Researcher: The target is a bacterial Lrp/AsnC family transcriptional regulator: MDEFDLKILRLLQRDSTLSVDALAEEVGLSRNACWRRVKLLEGSGVILGRRALLDPEALGCNLMAIVLIRTTGHDTGWREAFQRAVATMPEVVGAYRMTGDLDYMLRVRVADMVAYDRFYKALTSRVQIADISASFVMEFLKDTTELPL

The starting design is an antibody Fv: VH: EVQLQESGPSLVKPSQTLSLTCSVTGDSITKDAWSWIRKFPGNKLEYMGYISDDGSTYYHPSLKSRISITRDTSKNQYYLQLNSVTTEDTATYYCARDFLDYWGQGTSVTVSS VL: DIVLTQSPATLSVTPGDSVSLSCRASQSVGDDLHWYQQKSHESPRLLIKYATTRLSGIPSRFSGSGSGTDFTLSINSVETEDFGMYFCQQDLVEPSTFGGGTKLEIK

Modelled complex:
């Protein structure tokens, strides 16, 4: 990983639609050298993929809940049920197992409180949860996928 | 297997335009970049330029005012046009695929009055 | 433009000898240095890409080494089919450039 690779990554994470020619010009490489580096970064798994960014408000899923979960179940059966539930519920856009006082955090996107309640009932019908709380995001101060390169 | 074949005139008069065709088989020209290279008398190689997979071109700065590289994707061919030639453009001209791993056989072009 | 200086200009050897061909760049090219063989009346043939990577079908007696400004193509036990011209090429920055070549000939 050298400075040319870092320049490529900084540019691509902000605008992945740049052509190889435009990218090469900006980083100061030949087209072939730039293309090779992008191919290696993709092949090695440094570049995971390319995705469009969508506006949740325009698409009717502007309400975000931060859901914190404590469970009494730690066995393989519970974990498999939980993993299946979060994997199959499209409202869950992030699920994290944590250290500390709580066991899991979910990021949940829904249209409104009625939709959140349906999600809550579906989740709690699939897995046994000791404590669950939701905080609703009032304002997005910073929400980026960019890594500090 | 990818194969490239140059075709065009072997003799061109000074001030005329040199036009060459590269016919490609075994691969689509829209998947890679495609180059023109020439070898002067005395074994000096010069990278002339390329046309990329999206149709963008690069030209050697010394040739930029006279060179054009184009393609016809329906014929799987790409072309070199070099305007206002002089005797200094006498060379063997090669077409090649990106990374220069496949080359044509070369075509000898003499610029002479 | 980046100048590639190849040495020696001519190398006369007997089949079975081991040889090294040098390519020196006027500034660093990282590992974007490639080696070609061109025999009489043939097109150039890519042997080694990115300084060290031998292409499929190239005999194992060919190897490349170096990075930055100093590069070497080594041929261990030269065979009669190896005689001809050898060129290095840089493709780190445009315009891509070639060295002047080394002629490998029979003593």
């Amino acid at each position: 990983m050298d400075e040319f690779d870092l320049k490529i990554l900084r540019l691509l994470q902000r605008d992945s639609t740049l052509s190889v020619d435009a990218l090469a010009e900006e980083v100061g490489l030949s087209r072939n050298a730039c293309w090779r580096r992008v191919k290696l970064l993709e092949g090695s798994g440094v570049i995971l993929g390319r995705r469009a960014l969508l506006d949740p408000e325009a698409l009717g899923c502007n309400l975000m809940a931060i859901v914190l979960i404590r469970t009494t179940g730690h066995d393989t059966g519970w974990r498999e049920a939980f993993q299946r539930a979060v994997a199959t519920m499209p409202e869950v856009v992030g699920a994290y197992r944590m250290t500390g006082d709580l066991d899991y955090m979910l990021r949940v996107r829904v249209a409104d409180m009625v939709a959140y309640d349906r999600f809550y009932k579906a989740l709690t019908s699939r897995v046994q949860i000791a404590d669950i709380s939701a905080s609703f995001v009032m304002e997005f101060l910073k929400d980026t996928t960019e890594l500090p390169l | 297997e990818v194969q490239l074949q140059e075709s065009g005139p072997s003799l061109v008069k000074p001030s005329q335009t040199l036009s060459l065709t590269c016919s490609v088989t075994g691969d689509s020209i829209t998947k890679d970049a495609w180059s023109w290279i020439r070898k002067f008398p005395g074994n000096k190689l010069e990278y002339m330029g390329y046309i990329s997979d999206d149709g963008s071109t690069y030209y050697h700065p010394s040739l930029k005012s006279r060179i054009s590289i184009t393609r016809d994707t329906s014929k799987n061919q790409y072309y070199l046009q070099l305007n206002s030639v002089t005797t200094e453009d006498t060379a063997t001209y090669y077409c090649a695929r990106d990374f220069l791993d496949y080359w044509g056989q070369g075509t000898s072009v003499t610029v002479s009055s | 433009d980046i100048v590639l200086t190849q040495s020696p200009a001519t190398l006369s050897v007997t089949p079975g000898d081991s040889v090294s061909l040098s390519c020196r760049a006027s500034q660093s090219v990282g590992d974007d240095l490639h080696w070609y063989q061109q025999k009489s009346h043939e097109s150039p043939r890519l042997l080694i890409k990115y300084a060290t990577t031998r292409l499929s079908g190239i005999p194992s007696r060919f190897s490349g080494s170096g990075s930055g400004t100093d590069f070497t193509l080594s041929i261990n036990s030269v065979e009669t089919e190896d005689f001809g011209m050898y060129f290095c090429q840089q493709d780190l920055v445009e315009p891509s450039t070639f060295g002047g070549g080394t002629k490998l000939e029979i003593k």

How does it sit?

Modeller: Every structure and effect here is computed, and none is experimentally confirmed. Numbering is sequential along each chain, H: and L: mark the heavy and light chains, and unprefixed residues are the target's.

The heavy chain surrounds helical R31, with H:A33 and H:Y50 packing against it and H:D53 and H:D98 forming salt bridges. H:S52 and H:S56 hydrogen-bond to D21, and H:F99 rests on W35. On the light chain, L:D31 and L:Y50 meet R36, while CDR-L3 runs along the L29–S30 loop and reaches N32.

Researcher: What does L:V93Y do in CDR-L3?

Modeller: It is predicted to bind more tightly. Valine only grazes G28 and S30, whereas tyrosine reaches F4. The aromatic packing probably outweighs the loss of L:D91's hydrogen bond to N32. This variant becomes the baseline.

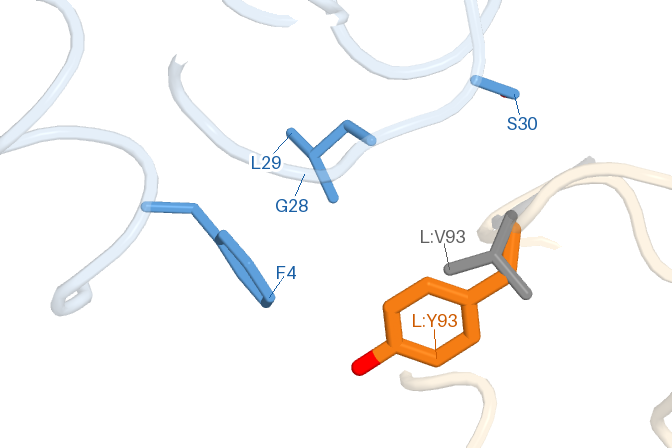
L:V93Y near F4, G28, L29 and S30, with the old side chain gray, the new one orange and target residues blue. These views use one predicted model apiece and draw its polar contacts as dashes; the discussion ignores those that don't recur across predictions.

Researcher: And H:D53E+L:D32E, in CDR-H2 and CDR-L1?

Modeller: The pair is computed to be unfavorable. In the baseline, these aspartates form salt bridges with R31 and R36, respectively. Glutamate keeps the charge but adds length, which may misplace either one. The variant has no reliable pose, so its contacts are unknown.

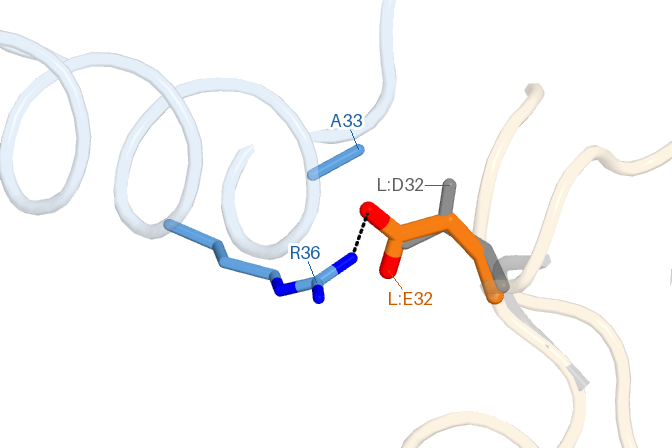
L:D32E beside A33 and R36.

Researcher: What about H:S52H+L:D91Y+L:L92F+L:E94S?

Modeller: Expect a much weaker binder, with no settled pose. H:S52 in CDR-H2 hydrogen-bonds to D21 and R31. In CDR-L3, L:D91 and L:L92 make backbone hydrogen bonds with S30, L:L92 packs against L29, and L:E94 against S30. Three new rings could crowd these contacts, but no single substitution can be blamed.

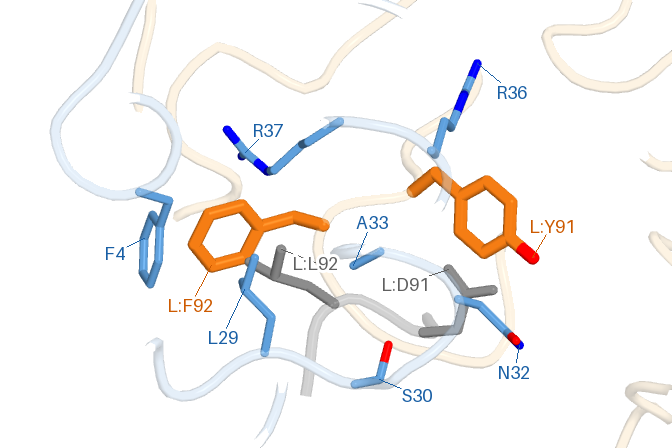
L:L92F and L:D91Y among L29, S30, N32, A33 and R36.

Researcher: How does L:D91Y+L:L92I fare?

Modeller: It is predicted to bind far more weakly, and its placement is uncertain. Both positions hold S30 through the backbone, so a bulky tyrosine or a beta-branched isoleucine might disturb that alignment. Tyrosine also removes a negative charge from an arginine-rich site.

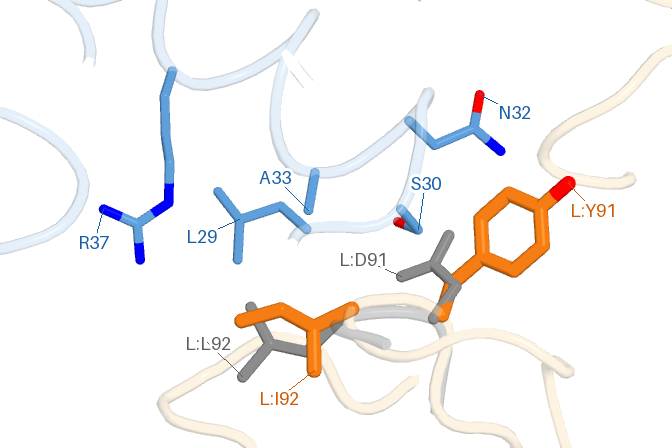
L:L92I and L:D91Y overlaid on the baseline pose, near L29, S30 and N32.

Researcher: And L:L92D alone?

Modeller: That is computed to be strongly unfavorable. Leucine offers L29 a hydrophobic partner, which a short, charged aspartate cannot. No dependable pose emerges, but the result suggests that this side chain matters as well as its backbone.

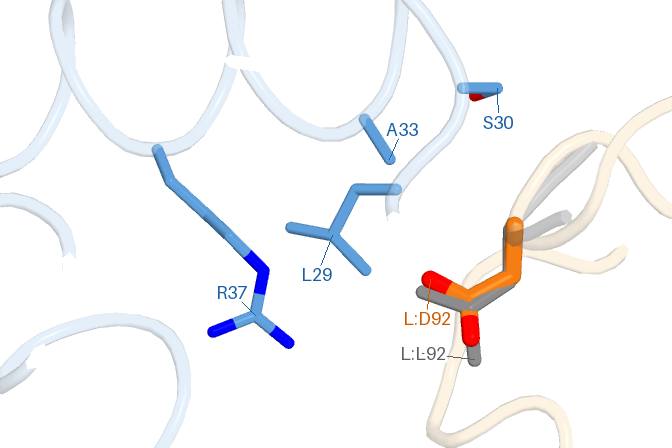
L:L92D overlaid on the baseline pose, near L29, S30, A33 and R37.

Researcher: What happens with H:F99G in CDR-H3?

Modeller: It is expected to be a weaker binder, without a clear pose. The phenylalanine lies against N32 and W35. Glycine presumably gives up that packing and loosens the loop.

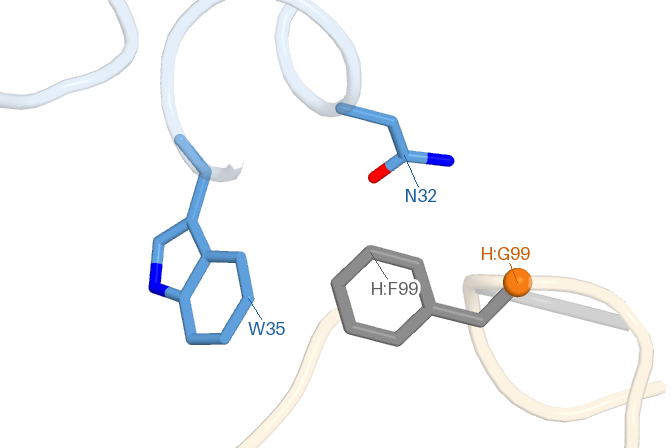
H:F99G overlaid on the baseline pose, beside N32 and W35.

Researcher: Suppose the variant is H:K31S+H:F99G+L:L92E+L:E94M.

Modeller: Weaker binding is predicted, and the pose is unresolved. H:K31 in CDR-H1 has no consistent target contact, but the other positions pack on W35, L29 and S30. Removing the ring and putting a charge by L29 are plausible costs, though the effects cannot be separated.

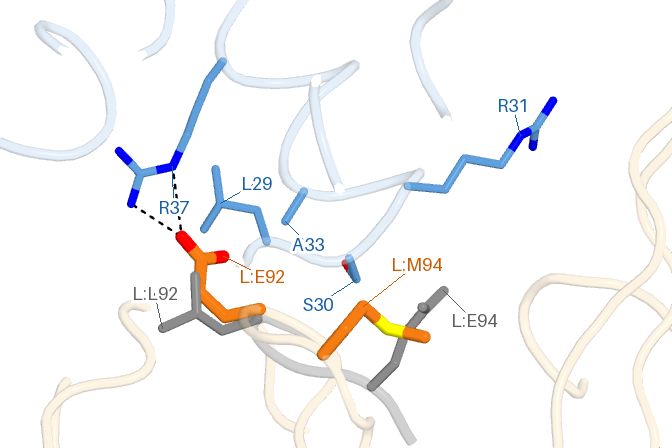
L:L92E and L:E94M near L29, S30 and R31.

Researcher: What of H:S56A+H:F99Y?

Modeller: This combination is computed to be unfavorable. H:S56 in CDR-H2 only brushes D21 in the baseline, and alanine drops its hydroxyl. Tyrosine adds one to the ring facing N32 and W35. Either could matter, and there is no trustworthy pose to decide between them.

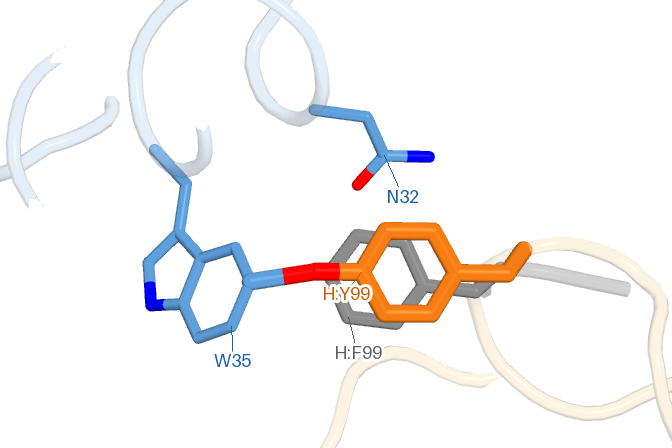
H:F99Y beside N32 and W35.

Researcher: How about H:A33D in CDR-H1?

Modeller: It is predicted to bind much more weakly, with no convincing pose. Alanine packs directly against R31. Aspartate might seem to complement arginine, but it probably lacks room here and adds charge to an already acidic pocket.

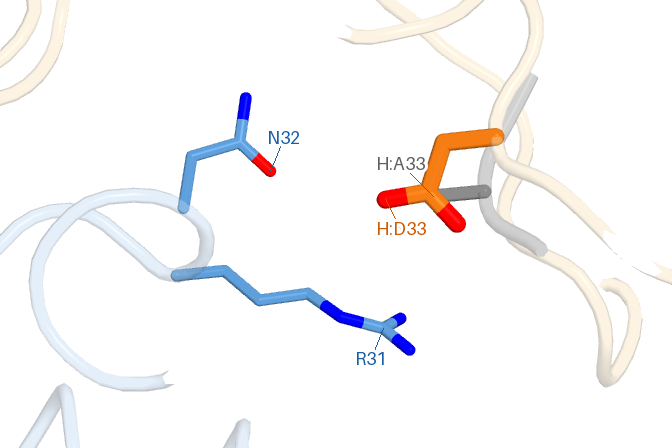
H:A33D beside R31 and N32.

Researcher: And H:S52Q+H:F99Y?

Modeller: A weaker binder is expected, again with uncertain placement. Glutamine may be too long to reproduce serine's hydrogen bonds to D21 and R31. Tyrosine facing W35 now appears in two unfavorable variants, but neither isolates it.

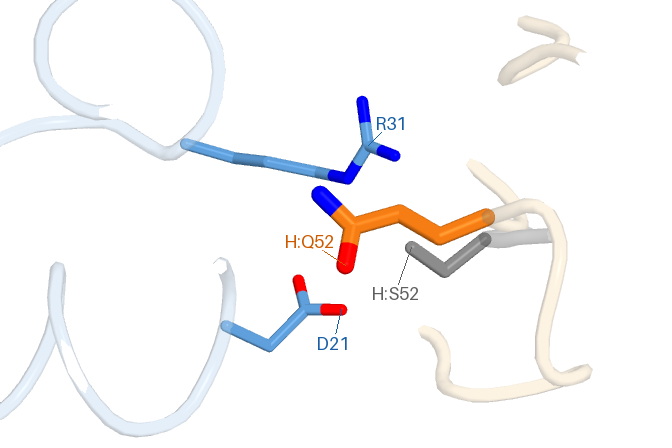
H:S52Q overlaid on the baseline pose, near D21 and R31.

Researcher: What does H:D54R+L:D32A give?

Modeller: It is computed to be highly unfavorable. H:D54 in CDR-H2 sits near the like-charged D21, so arginine could in principle relieve repulsion. However, it adds bulk, and alanine removes the L:D32 salt bridge to R36. Without a reliable pose, the cause stays open.

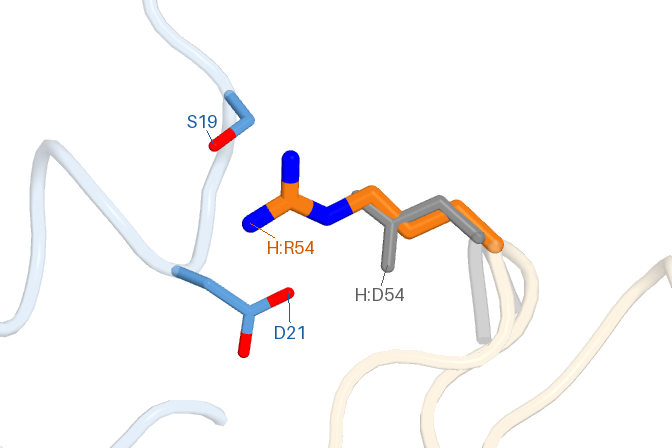
H:D54R overlaid on the baseline pose, near S19 and D21.

Researcher: What about H:D53E by itself?

Modeller: Tighter binding is predicted. Like aspartate, glutamate pairs with R31 and remains near D21. L:D91 regains its hydrogen bond to N32, while the H:S52–R31 hydrogen bond and L:D32–R36 salt bridge disappear. These mixed changes don't clearly explain the gain, though the extra reach may suit R31. The result points to L:D32E as the liability in the earlier pair. H:D53E joins the baseline.

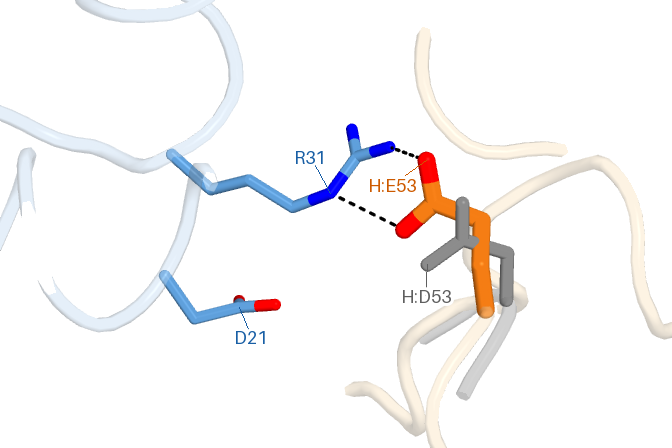
H:D53E beside D21 and R31.

Researcher: And L:E94L?

Modeller: Predicted binding is essentially unchanged. Leucine keeps the packing on S30 but loses glutamate's hydrogen bond to the R31 backbone. Elsewhere, H:D98 gains a hydrogen bond to N32 and H:S56 loses one to D21. The charge seems dispensable, and the baseline stays as it is.

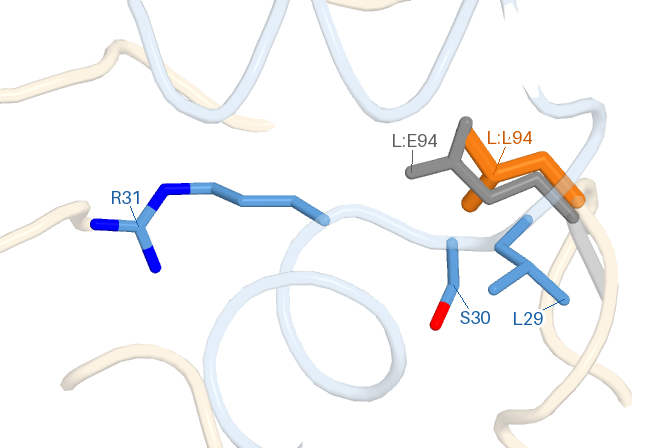
L:E94L near L29, S30 and R31.

Researcher: How does L:D32V turn out?

Modeller: It is expected to be a far weaker binder, with no settled pose. The aspartate only skims A33 in this baseline, so its contacts don't explain the drop. Since variants with glutamate or alanine here also lose ground, a short acidic side chain near R36 may be preferred.

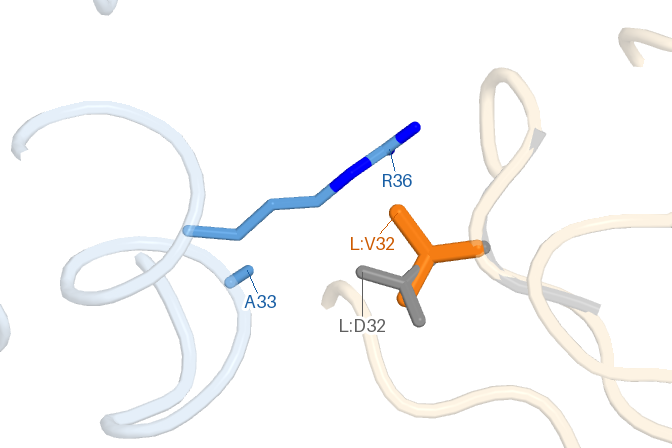
L:D32V overlaid on the baseline pose, near A33 and R36.

Researcher: What about H:S52R?

Modeller: The substitution is computed to be very unfavorable, leaving the pose undetermined. Serine hydrogen-bonds to D21. Arginine could pair with that acid, but would bring bulk and positive charge close to R31. Together with the histidine and glutamine variants, this suggests limited space.

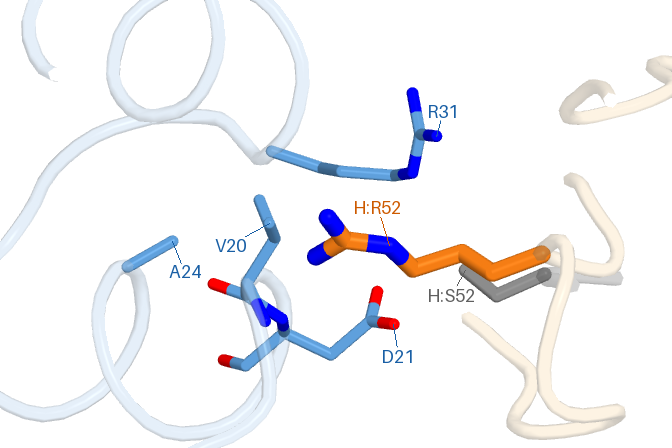
H:S52R overlaid on the baseline pose, near V20, D21, A24 and R31.

Researcher: And H:D98S+L:S96L, in CDR-H3 and CDR-L3?

Modeller: This variant is predicted to bind more tightly. H:S98 replaces the salt bridge to R31 with a hydrogen bond and keeps the backbone bond to N32. L:L96 lightly touches S30 and N32, where serine had no steady contact. L:D32 recovers its salt bridge to R36 and L:D91 packs against N32, although H:S56 loses its bond to D21. Perhaps R31 has enough acidic partners already, or leucine fills a gap. Both substitutions carry forward, with the credit unresolved.

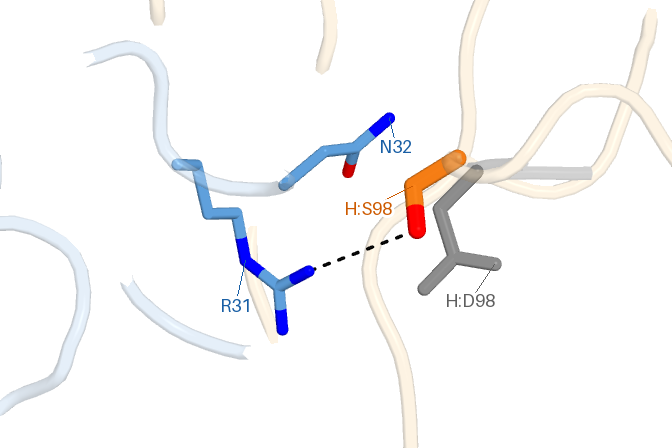
H:D98S beside R31 and N32.

Researcher: What does L:V29I+L:Y50M+L:Y93F+L:E94N do?

Modeller: The set is computed to be favorable. L:I29 in CDR-L1, like valine, makes no steady target contact. L:M50 in CDR-L2 packs against R36 as tyrosine did. L:F93 keeps F4 and adds L29, plausibly suiting that hydrophobic patch. L:N94 stays on S30 but gives up the bond to the R31 backbone. L:D91 also gains a salt bridge to R36, and H:S98 another hydrogen bond to N32. All four substitutions are kept, though none can be credited alone.

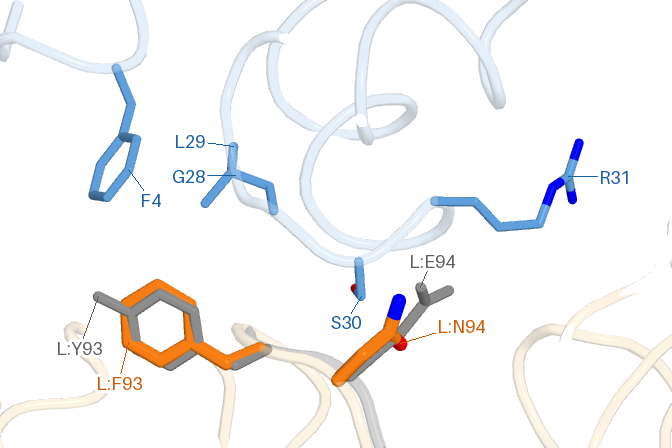
L:Y93F and L:E94N near F4, G28, L29, S30 and R31.

Researcher: Which design is best overall?

Modeller: That last variant, which is predicted to bind far more tightly than the start and has a confidently modelled interface. It carries H:D53E+H:D98S+L:V29I+L:Y50M+L:V93F+L:E94N+L:S96L.

Its sequence is: VH: EVQLQESGPSLVKPSQTLSLTCSVTGDSITKDAWSWIRKFPGNKLEYMGYISEDGSTYYHPSLKSRISITRDTSKNQYYLQLNSVTTEDTATYYCARSFLDYWGQGTSVTVSS VL: DIVLTQSPATLSVTPGDSVSLSCRASQSIGDDLHWYQQKSHESPRLLIKMATTRLSGIPSRFSGSGSGTDFTLSINSVETEDFGMYFCQQDLFNPLTFGGGTKLEIK

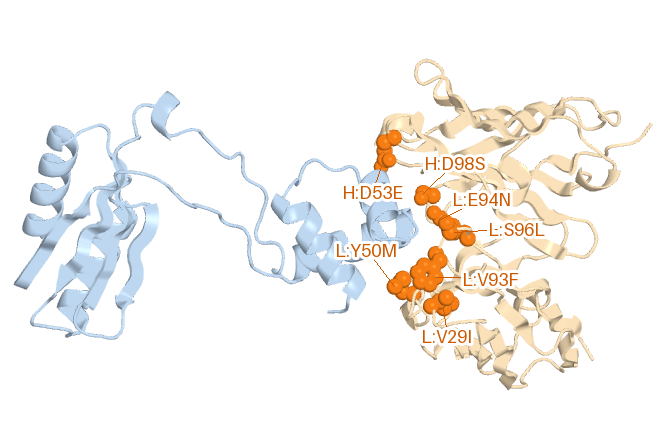
The final complex, with the target pale blue, the binder pale orange and side chains that differ from the start as orange spheres.

Researcher: So what does this target want from a binder?

Modeller: The predictions favor acidic partners for its two arginines, H:D32 and H:E53 for R31, and L:D32 and L:D91 for R36. Around R31, they favor small residues at H:A33, H:S52 and H:S98, with H:Y50 packing alongside and joining H:S52 in hydrogen-bonding to D21. N32 takes hydrogen bonds from H:S98 and L:D91.

They also favor hydrophobic cover, with H:F99 on W35, L:L92 on L29 and an aromatic ring at L:93 reaching F4. CDR-L3 should keep its backbone bonds to S30, while L:94 appears tolerant.

The changes to avoid are large side chains at H:52, aspartate at H:33 or L:92, removing the H:99 ring, and replacing L:D32. A nearby opposite charge is not enough to make a substitution favorable in these predictions, probably because the side chain must also fit.